Interviewer: The binder, a nanobody, covers a surface of strands, loops and neighbouring helices on an EAL domain-containing protein from Mesorhizobium.

The target sequence, possibly a single domain: MGVQAPVRHLENVAEELVREAFRGSQLGYIVSIKATIAVVRELGPDLSVTDCELVGMIVELATHEGLFIAFDVSES

The starting nanobody: QVQLVESGGGLVQAGGSLRLSCAASGRTSSIPVAGWFRQAPGKEREFVAAIFWSSGSAYYADSVKGRFTISRDNAKNTVYLQMNSLKPEDTAVYYCAAETRNPIIINRPESFAYWGQGTQVTVSS

The predicted pose of the binder on its target:
Amino acid sequence: MGVQAPVRHLENVAEELVREAFRGSQLGYIVSIKATIAVVRELGPDLSVTDCELVGMIVELATHEGLFIAFDVSES
Amino acid sequence: QVQLVESGGGLVQAGGSLRLSCAASGRTSSIPVAGWFRQAPGKEREFVAAIFWSSGSAYYADSVKGRFTISRDNAKNTVYLQMNSLKPEDTAVYYCAAETRNPIIINRPESFAYWGQGTQVTVSS
Repeated sequence: MGVQAPVRHLENVAEELVREAFRGSQLGYIVSIKATIAVVRELGPDLSVTDCELVGMIVELATHEGLFIAFDVSES
Repeated sequence: QVQLVESGGGLVQAGGSLRLSCAASGRTSSIPVAGWFRQAPGKEREFVAAIFWSSGSAYYADSVKGRFTISRDNAKNTVYLQMNSLKPEDTAVYYCAAETRNPIIINRPESFAYWGQGTQVTVSS
């Protein structure tokens, strides 16, 4: 945890963008992982985090906020 | 730019079945997600089901899960809602909805820009 706790990295920016994407969410809403990743990439085009890392952030934040998740991340 | 027309509504006895259709026209190649919402008199429009067009993945409100099935036919640009084991509580105007951008929240009306005129479903006891 020392890697992330004492130094703010692009991962913290990604988390902030995921939180912003979920602004105004209410208990019971269903969030699209694919759409959330697309919005985060649009808002932060230089982010170095992987899609796998973003999925993890999205699932964790959505779970904490009581949101349901559409696991729609098959690439097509 | 996208037009939606619902059909298949009507009067049915409790325990019965109906199949709703929603024909899409216009720039339909850009629809990533479509869904069904319903509105009973004096209530807010509520989520029923949504389907991702390319994958066919479907999501349902808890109140209809196991009884309703959303599907699509890409060749006909049509979304269906098969409603089985209907209850008087399912009585509402059913609306087809679509969005040409991927909405983050898929179970709220504000996420959808295109709507049909609605079709009445009445379930008698």

How do they meet?

Designer: All structures and outcomes here are computed, with nothing measured. Numbering runs sequentially along each chain, without an antibody scheme. The binder's CDR3 pairs backbone to backbone with the target strand from Ile30 to Ser32, while CDR2 lies over target Ala70 and Asp72. Each mutant is compared with the parent, the best design so far.

Interviewer: What does p.Ile105Val + p.Ile106Phe do in CDR3?

Designer: It is predicted to be severely damaging. In the parent, binder Ile105 rests on target Tyr29, and Ile106 pairs with target Ile30. The mutant has no reliable docked position, so the cause is unclear.

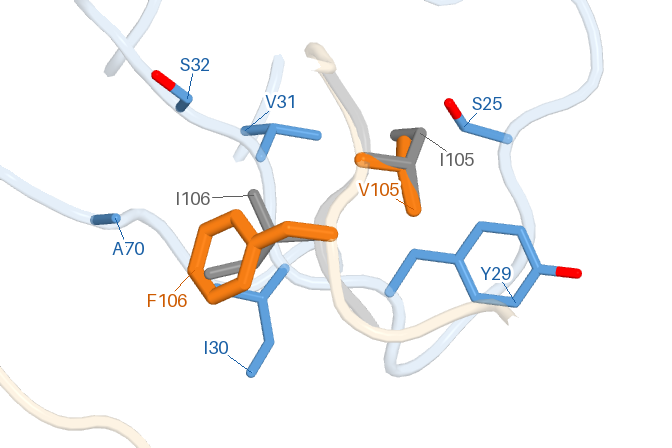
Replacements p.Ile105Val + p.Ile106Phe near target Tyr29 and Ile30, with old side chains gray, new ones orange and target residues blue. Each close-up shows one of several predicted models, with close polar atoms joined by dashes; the text counts only contacts that most of the models share.

Interviewer: And p.Ile104Arg + p.Asn107Tyr, in the same loop?

Designer: Predicted affinity decreases sharply, and no convincing complex emerges. Binder Ile104 normally nestles among target Ala21, Phe22, Val31, Ala35, Thr36 and Val39, a largely nonpolar pocket probably unsuited to a charge. Tyrosine also removes the Asn107 amide, which sits by the backbone of target Gly28 and Ile30.

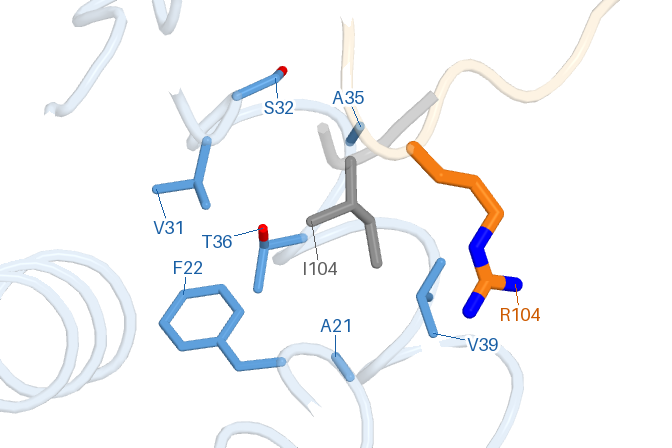
Replacement p.Ile104Arg, overlaid on the parent's pose, among target Phe22, Val31 and Val39.

Interviewer: What about p.Thr100Glu in CDR3?

Designer: It is predicted to be advantageous and becomes the parent. Neither side chain holds a steady target contact, but binder Asn102 gains a hydrogen bond to target Ser32, suggesting an indirect effect on the loop.

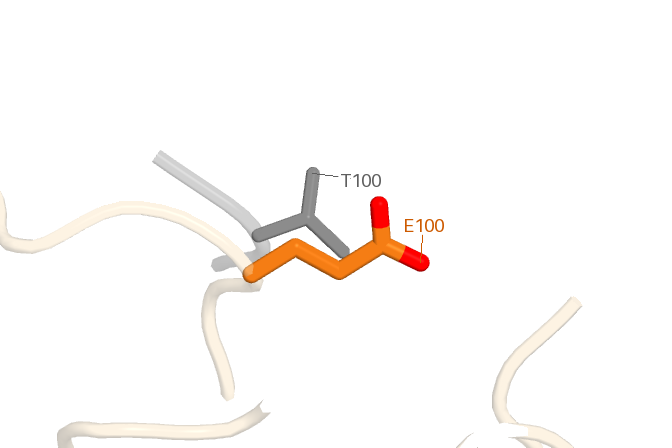
Replacement p.Thr100Glu, with no target residue close enough to draw.

Interviewer: How does p.Phe52Leu fare in CDR2?

Designer: It is predicted to be tolerated, with no gain, so the parent stays. Phenylalanine covers target Ala70, Asp72 and Glu75, and the smaller leucine only Asp72. Binder Tyr59 now reaches target Ile30, perhaps compensating.

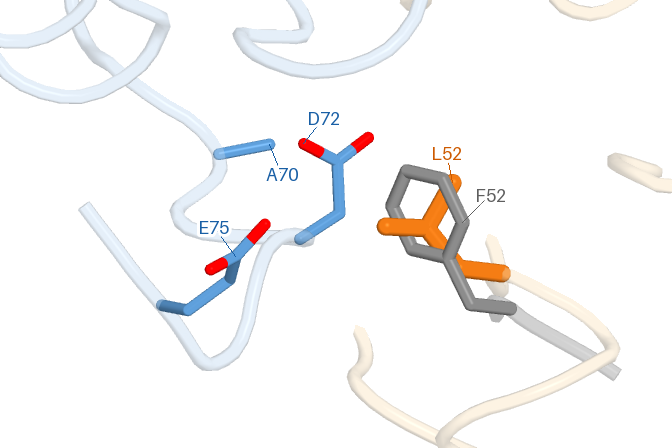
Replacement p.Phe52Leu beside target Ala70, Asp72 and Glu75.

Interviewer: Take p.Val33Leu + p.Asn102Ser, in CDR1 and CDR3.

Designer: The pair comes out ahead in the prediction, and both are kept. Position 33 has no lasting target contact either way. Serine gives up asparagine's hydrogen bonds to target Ser32 and Asp72 and only grazes Ala35, so the contacts don't explain the gain.

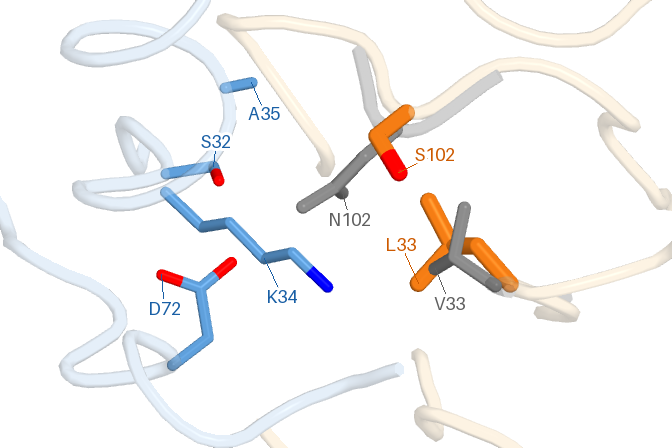
Replacements p.Val33Leu + p.Asn102Ser, with target Ser32, Ala35 and Asp72.

Interviewer: What happens with p.Asn107Asp + p.Arg108Thr in CDR3?

Designer: They are predicted to destabilize the complex greatly. Both positions still touch target Tyr29, but aspartate keeps only the hydrogen bond to Ile30 and loses that to Gly28, plausibly because it lacks asparagine's donor group. Binder Ser55 also loses its backbone bond to target Glu75.

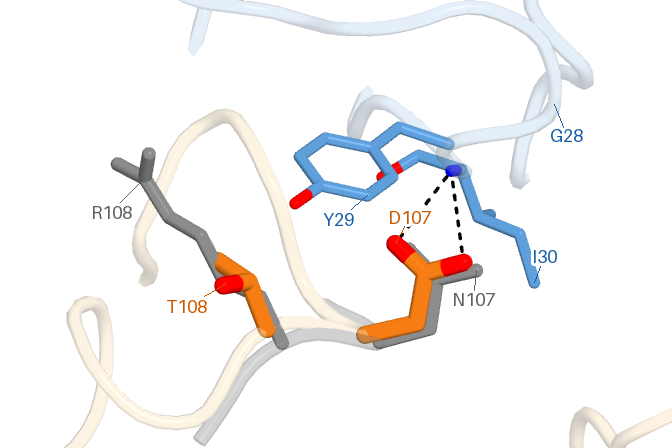
Replacements p.Asn107Asp + p.Arg108Thr beside target Gly28, Tyr29 and Ile30.

Interviewer: And p.Ser54Gln + p.Ser55Phe in CDR2?

Designer: That mutant comes out behind in the prediction. Glutamine loses serine's faint contact with target Glu75 and Ser76. Phenylalanine leans on target Ser74, giving up Ser55's hydrogen bonds to Glu75, and binder Phe52 leaves Glu75 too. This acidic edge may prefer a polar partner.

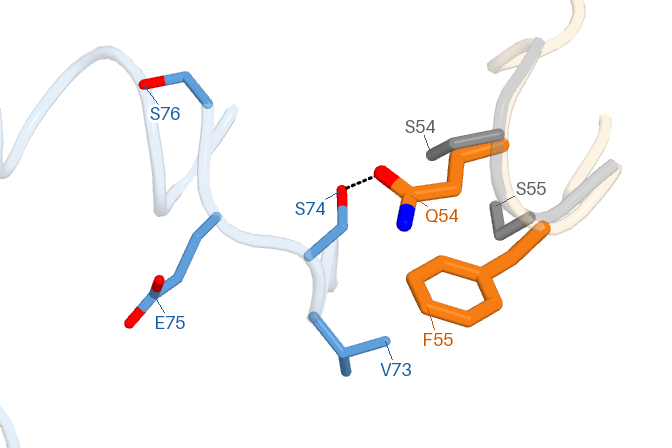
Replacements p.Ser54Gln + p.Ser55Phe near target Ser74, Glu75 and Ser76.

Interviewer: How about p.Ser55Pro + p.Ser102Gln, in CDR2 and CDR3?

Designer: Predicted affinity decreases. Glutamine adds hydrogen bonds to target Ser32 and Asp72, but proline, with neither hydroxyl nor backbone NH, touches Asp72 instead of bonding to Glu75. That loss may outweigh the additions.

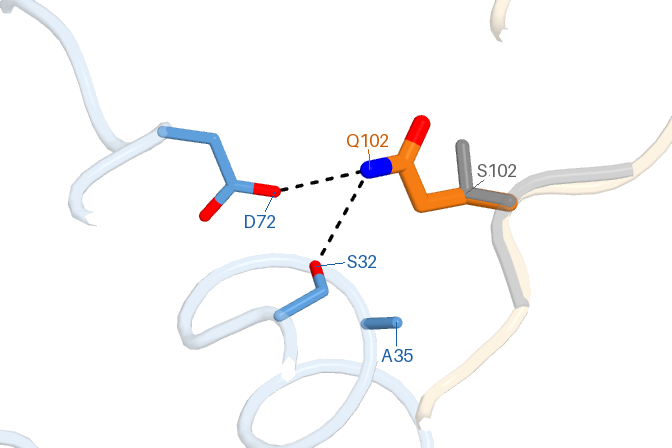
Replacement p.Ser102Gln near target Ser32, Ala35 and Asp72.

Interviewer: What of p.Ala34Val + p.Ile104Ala, in CDR1 and CDR3?

Designer: The combination is predicted to be very damaging. Binder position 34 stays off the interface. Ala104 keeps the backbone bond to target Ser32 but leaves the nonpolar pocket empty, the likely cost, despite a new salt bridge from binder Arg101 to target Glu42.

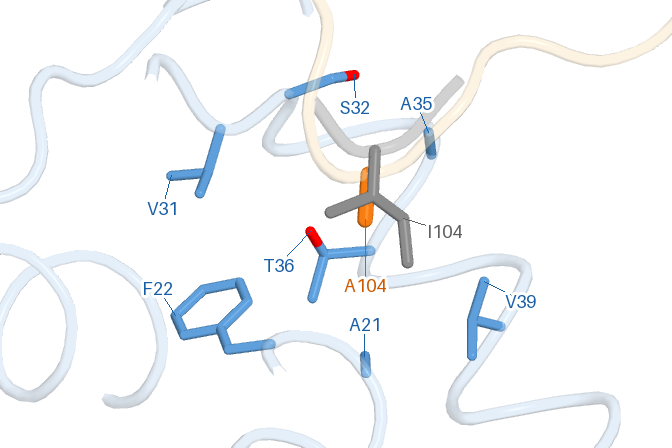
Replacement p.Ile104Ala among target Ala21, Phe22, Val31 and Val39.

Interviewer: And p.Ser55Gly + p.Asn107Thr?

Designer: This falls far behind in the prediction. Glycine retains the backbone bond to target Glu75 but has no hydroxyl to offer it. The shorter threonine bonds to target Ile30 yet misses Gly28. Either loss could matter.

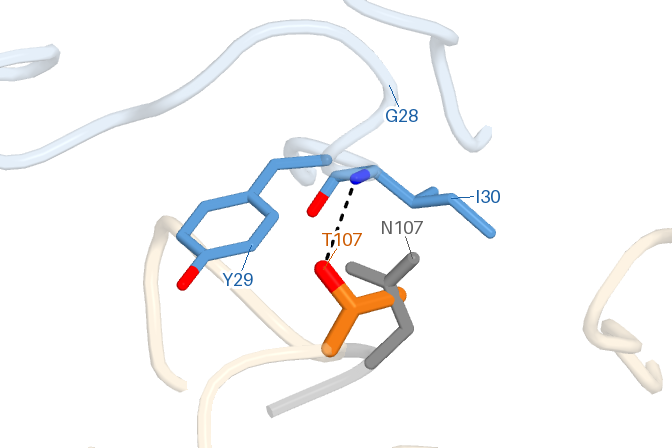
Replacement p.Asn107Thr beside target Gly28, Tyr29 and Ile30.

Interviewer: What does p.Ser54Arg + p.Asn107Gln give?

Designer: A steep decrease in predicted affinity, with no trustworthy binding arrangement. Glutamine keeps the amide but may hold it too far out for the target backbone, and arginine adds bulk at the CDR2 rim. Their effects can't be separated.

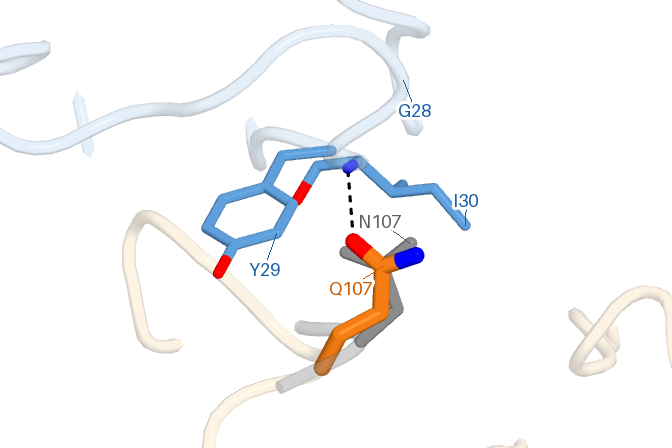
Replacement p.Asn107Gln with target Gly28, Tyr29 and Ile30.

Interviewer: How does p.Ser102Thr + p.Ile105Val do in CDR3?

Designer: Predicted affinity increases, making this the parent. Threonine's extra methyl suits target Ala35, which it now sits against more fully. Valine lets go of target Ser25 but keeps Tyr29, and binder Tyr59 gains target Ile30. Neither replacement earns sole credit, though Val105 is evidently acceptable, casting suspicion on Phe106 in the first mutant.

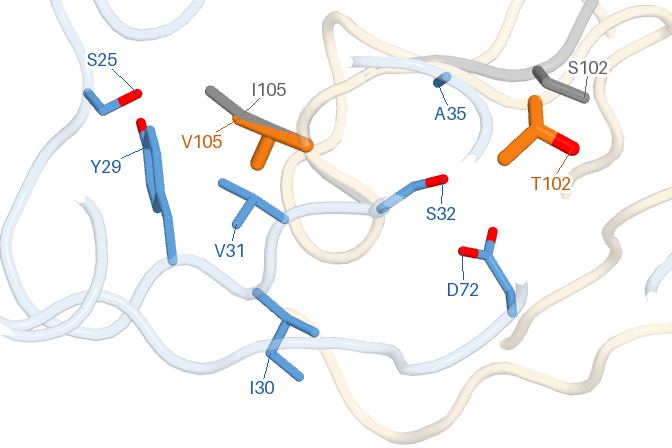
Replacements p.Ser102Thr + p.Ile105Val near target Ser25, Tyr29 and Ala35.

Interviewer: And p.Phe52Leu + p.Ile106Phe?

Designer: It is predicted to destabilize the complex markedly. Leu52 loses target Ala70, while Phe106 keeps its pairing with Ile30 and spreads onto Ser32 and Ala70. Since Leu52 alone is tolerated in an earlier parent, crowding by the ring is the likelier cause.

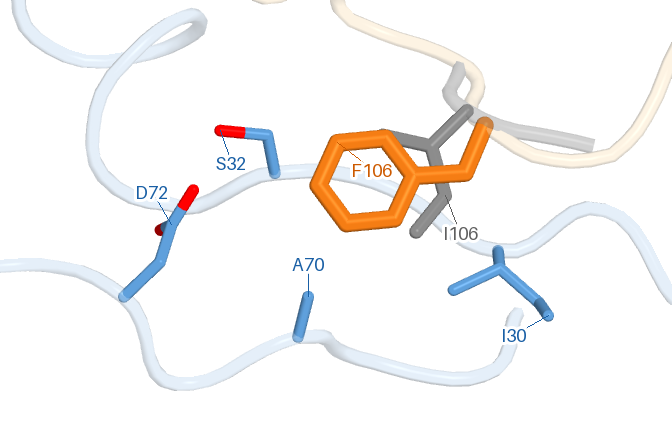
Replacement p.Ile106Phe near target Ile30, Ser32 and Ala70.

Interviewer: What about p.Val105Ala alone?

Designer: The prediction puts it behind. Alanine still touches target Tyr29, but presumably covers less of the ring than valine or isoleucine. New hydrogen bonds, from binder Tyr59 to target Phe71's backbone and binder Arg108 to Tyr29, don't make up for it.

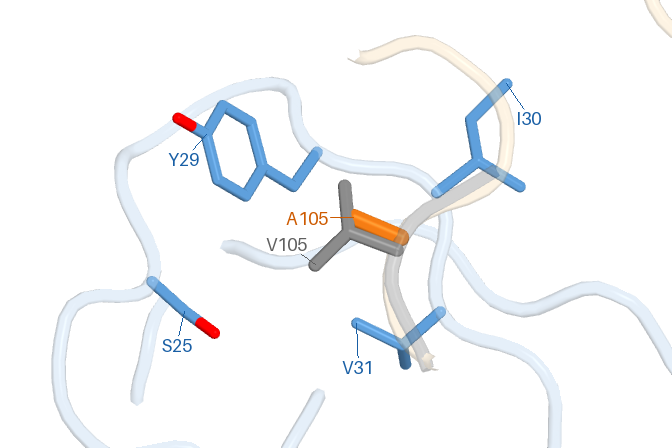
Replacement p.Val105Ala beside target Ser25 and Tyr29.

Interviewer: And p.Ala113Asp, late in CDR3?

Designer: Predicted affinity is essentially unchanged, and the parent stays. Neither residue engages the target steadily, which probably leaves room for a charge.

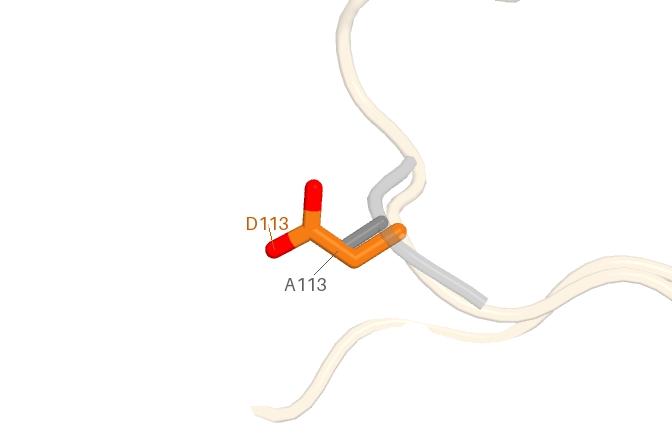
Replacement p.Ala113Asp, with no target residue near enough to show.

Interviewer: How does p.Phe52Ala + p.Ile106Val fare?

Designer: It is predicted to be highly damaging. Val106 preserves the contacts with target Ile30, but Ala52 loses Ala70, Asp72 and Glu75, and binder Ser55's bonds to Glu75 vanish. Bulk at 52 may brace CDR2, though valine could share the blame.

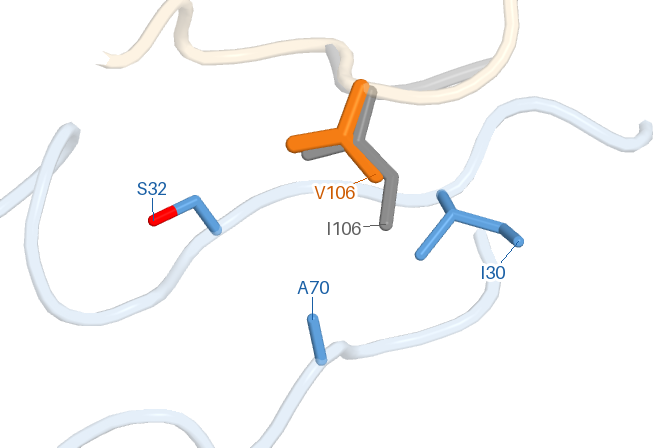
Replacement p.Ile106Val near target Ile30, Ser32 and Ala70.

Interviewer: What follows from p.Asn107Asp + p.Arg108Asn?

Designer: Predicted affinity decreases. Aspartate again misses target Gly28. Asn108 keeps arginine's contact with target Tyr29 and adds a hydrogen bond, perhaps why the drop is milder than with Thr108, although the parents differ.

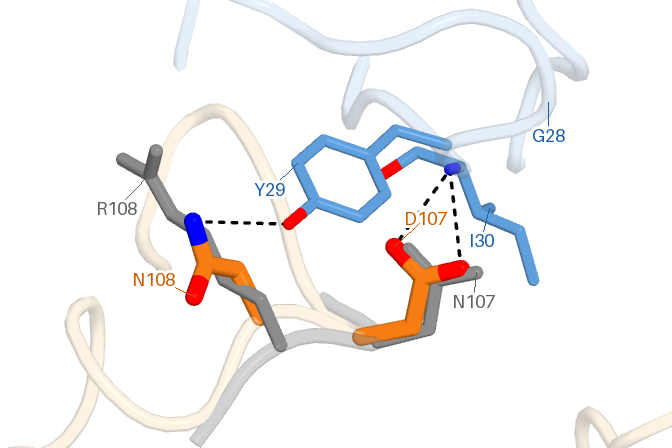
Replacements p.Asn107Asp + p.Arg108Asn beside target Gly28, Tyr29 and Ile30.

Interviewer: And p.Ile106Val + p.Asn107Phe?

Designer: It comes out far behind in the prediction, with no dependable placement on the target. Valine trims the side chain lying on target Ile30, and phenylalanine cannot supply asparagine's hydrogen bonds. Either may contribute.

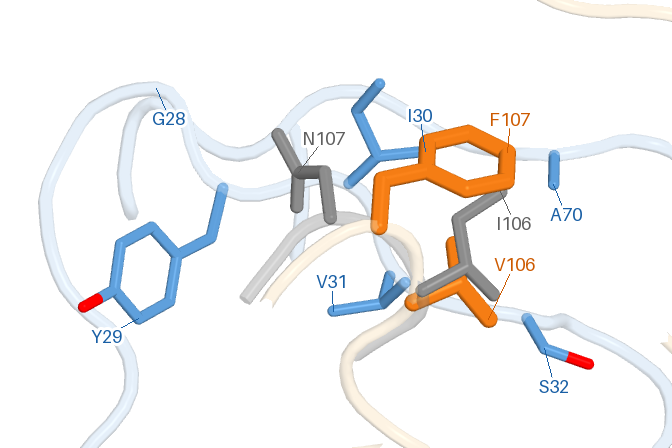
Replacements p.Ile106Val + p.Asn107Phe with target Gly28, Tyr29 and Ile30.

Interviewer: What does p.Tyr59Lys do in CDR2?

Designer: It is predicted to be tolerated, without displacing the parent. Lysine touches target Ile30 and Ala70 as tyrosine does, its hydrocarbon stem probably standing in for the ring.

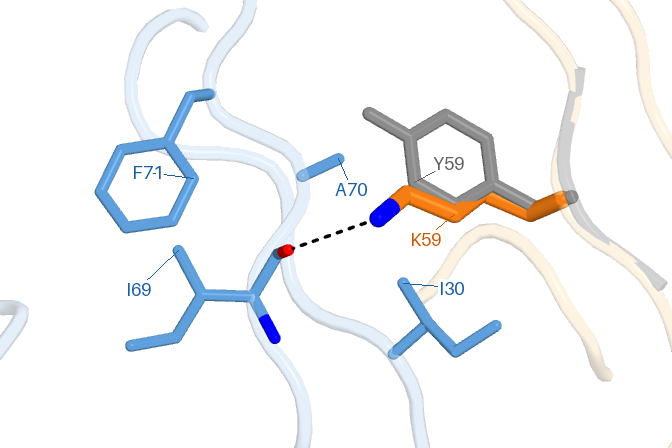
Replacement p.Tyr59Lys near target Ile30 and Ala70.

Interviewer: Which design is best overall?

Designer: The one carrying p.Val33Leu + p.Thr100Glu + p.Asn102Thr + p.Ile105Val. It comes out far ahead of the start in the prediction, with a confidently modelled interface.

Its sequence: QVQLVESGGGLVQAGGSLRLSCAASGRTSSIPLAGWFRQAPGKEREFVAAIFWSSGSAYYADSVKGRFTISRDNAKNTVYLQMNSLKPEDTAVYYCAAEERTPIVINRPESFAYWGQGTQVTVSS

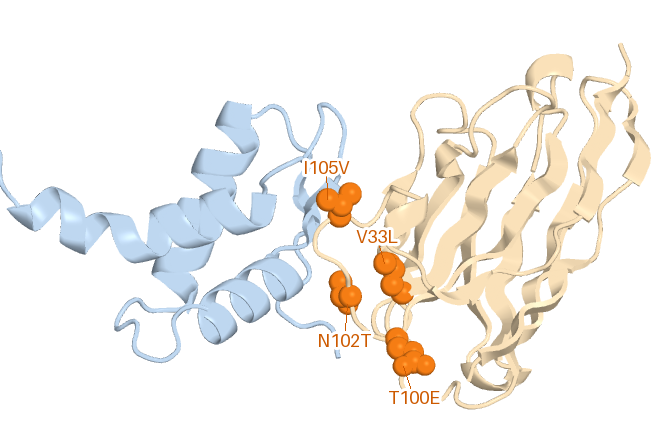
The final complex, target pale blue and binder pale orange, with side chains that differ from the start as orange spheres.

Interviewer: So what does this target want from a binder?

Designer: The predictions favor a CDR3 paired with the target's Ile30 to Ser32 strand. Binder Ile104 fills the nonpolar pocket, Ile106 lies on Ile30, and Asn107 bonds to the Gly28 and Ile30 backbone. They also favor a branched aliphatic residue at 105 against target Tyr29, and a small one, such as threonine, at 102 by Ala35. Glu100 appears to help indirectly. In CDR2, they favor a sizeable nonpolar residue at 52 and serine at 55 for target Glu75, while 59 accepts tyrosine or lysine.

They argue against charge or shrinkage at 104, a ring at 106, alanine at 52 or 105, and replacing Ser55 or Asn107. Most of those warnings rest on paired replacements, so individual blame remains an inference.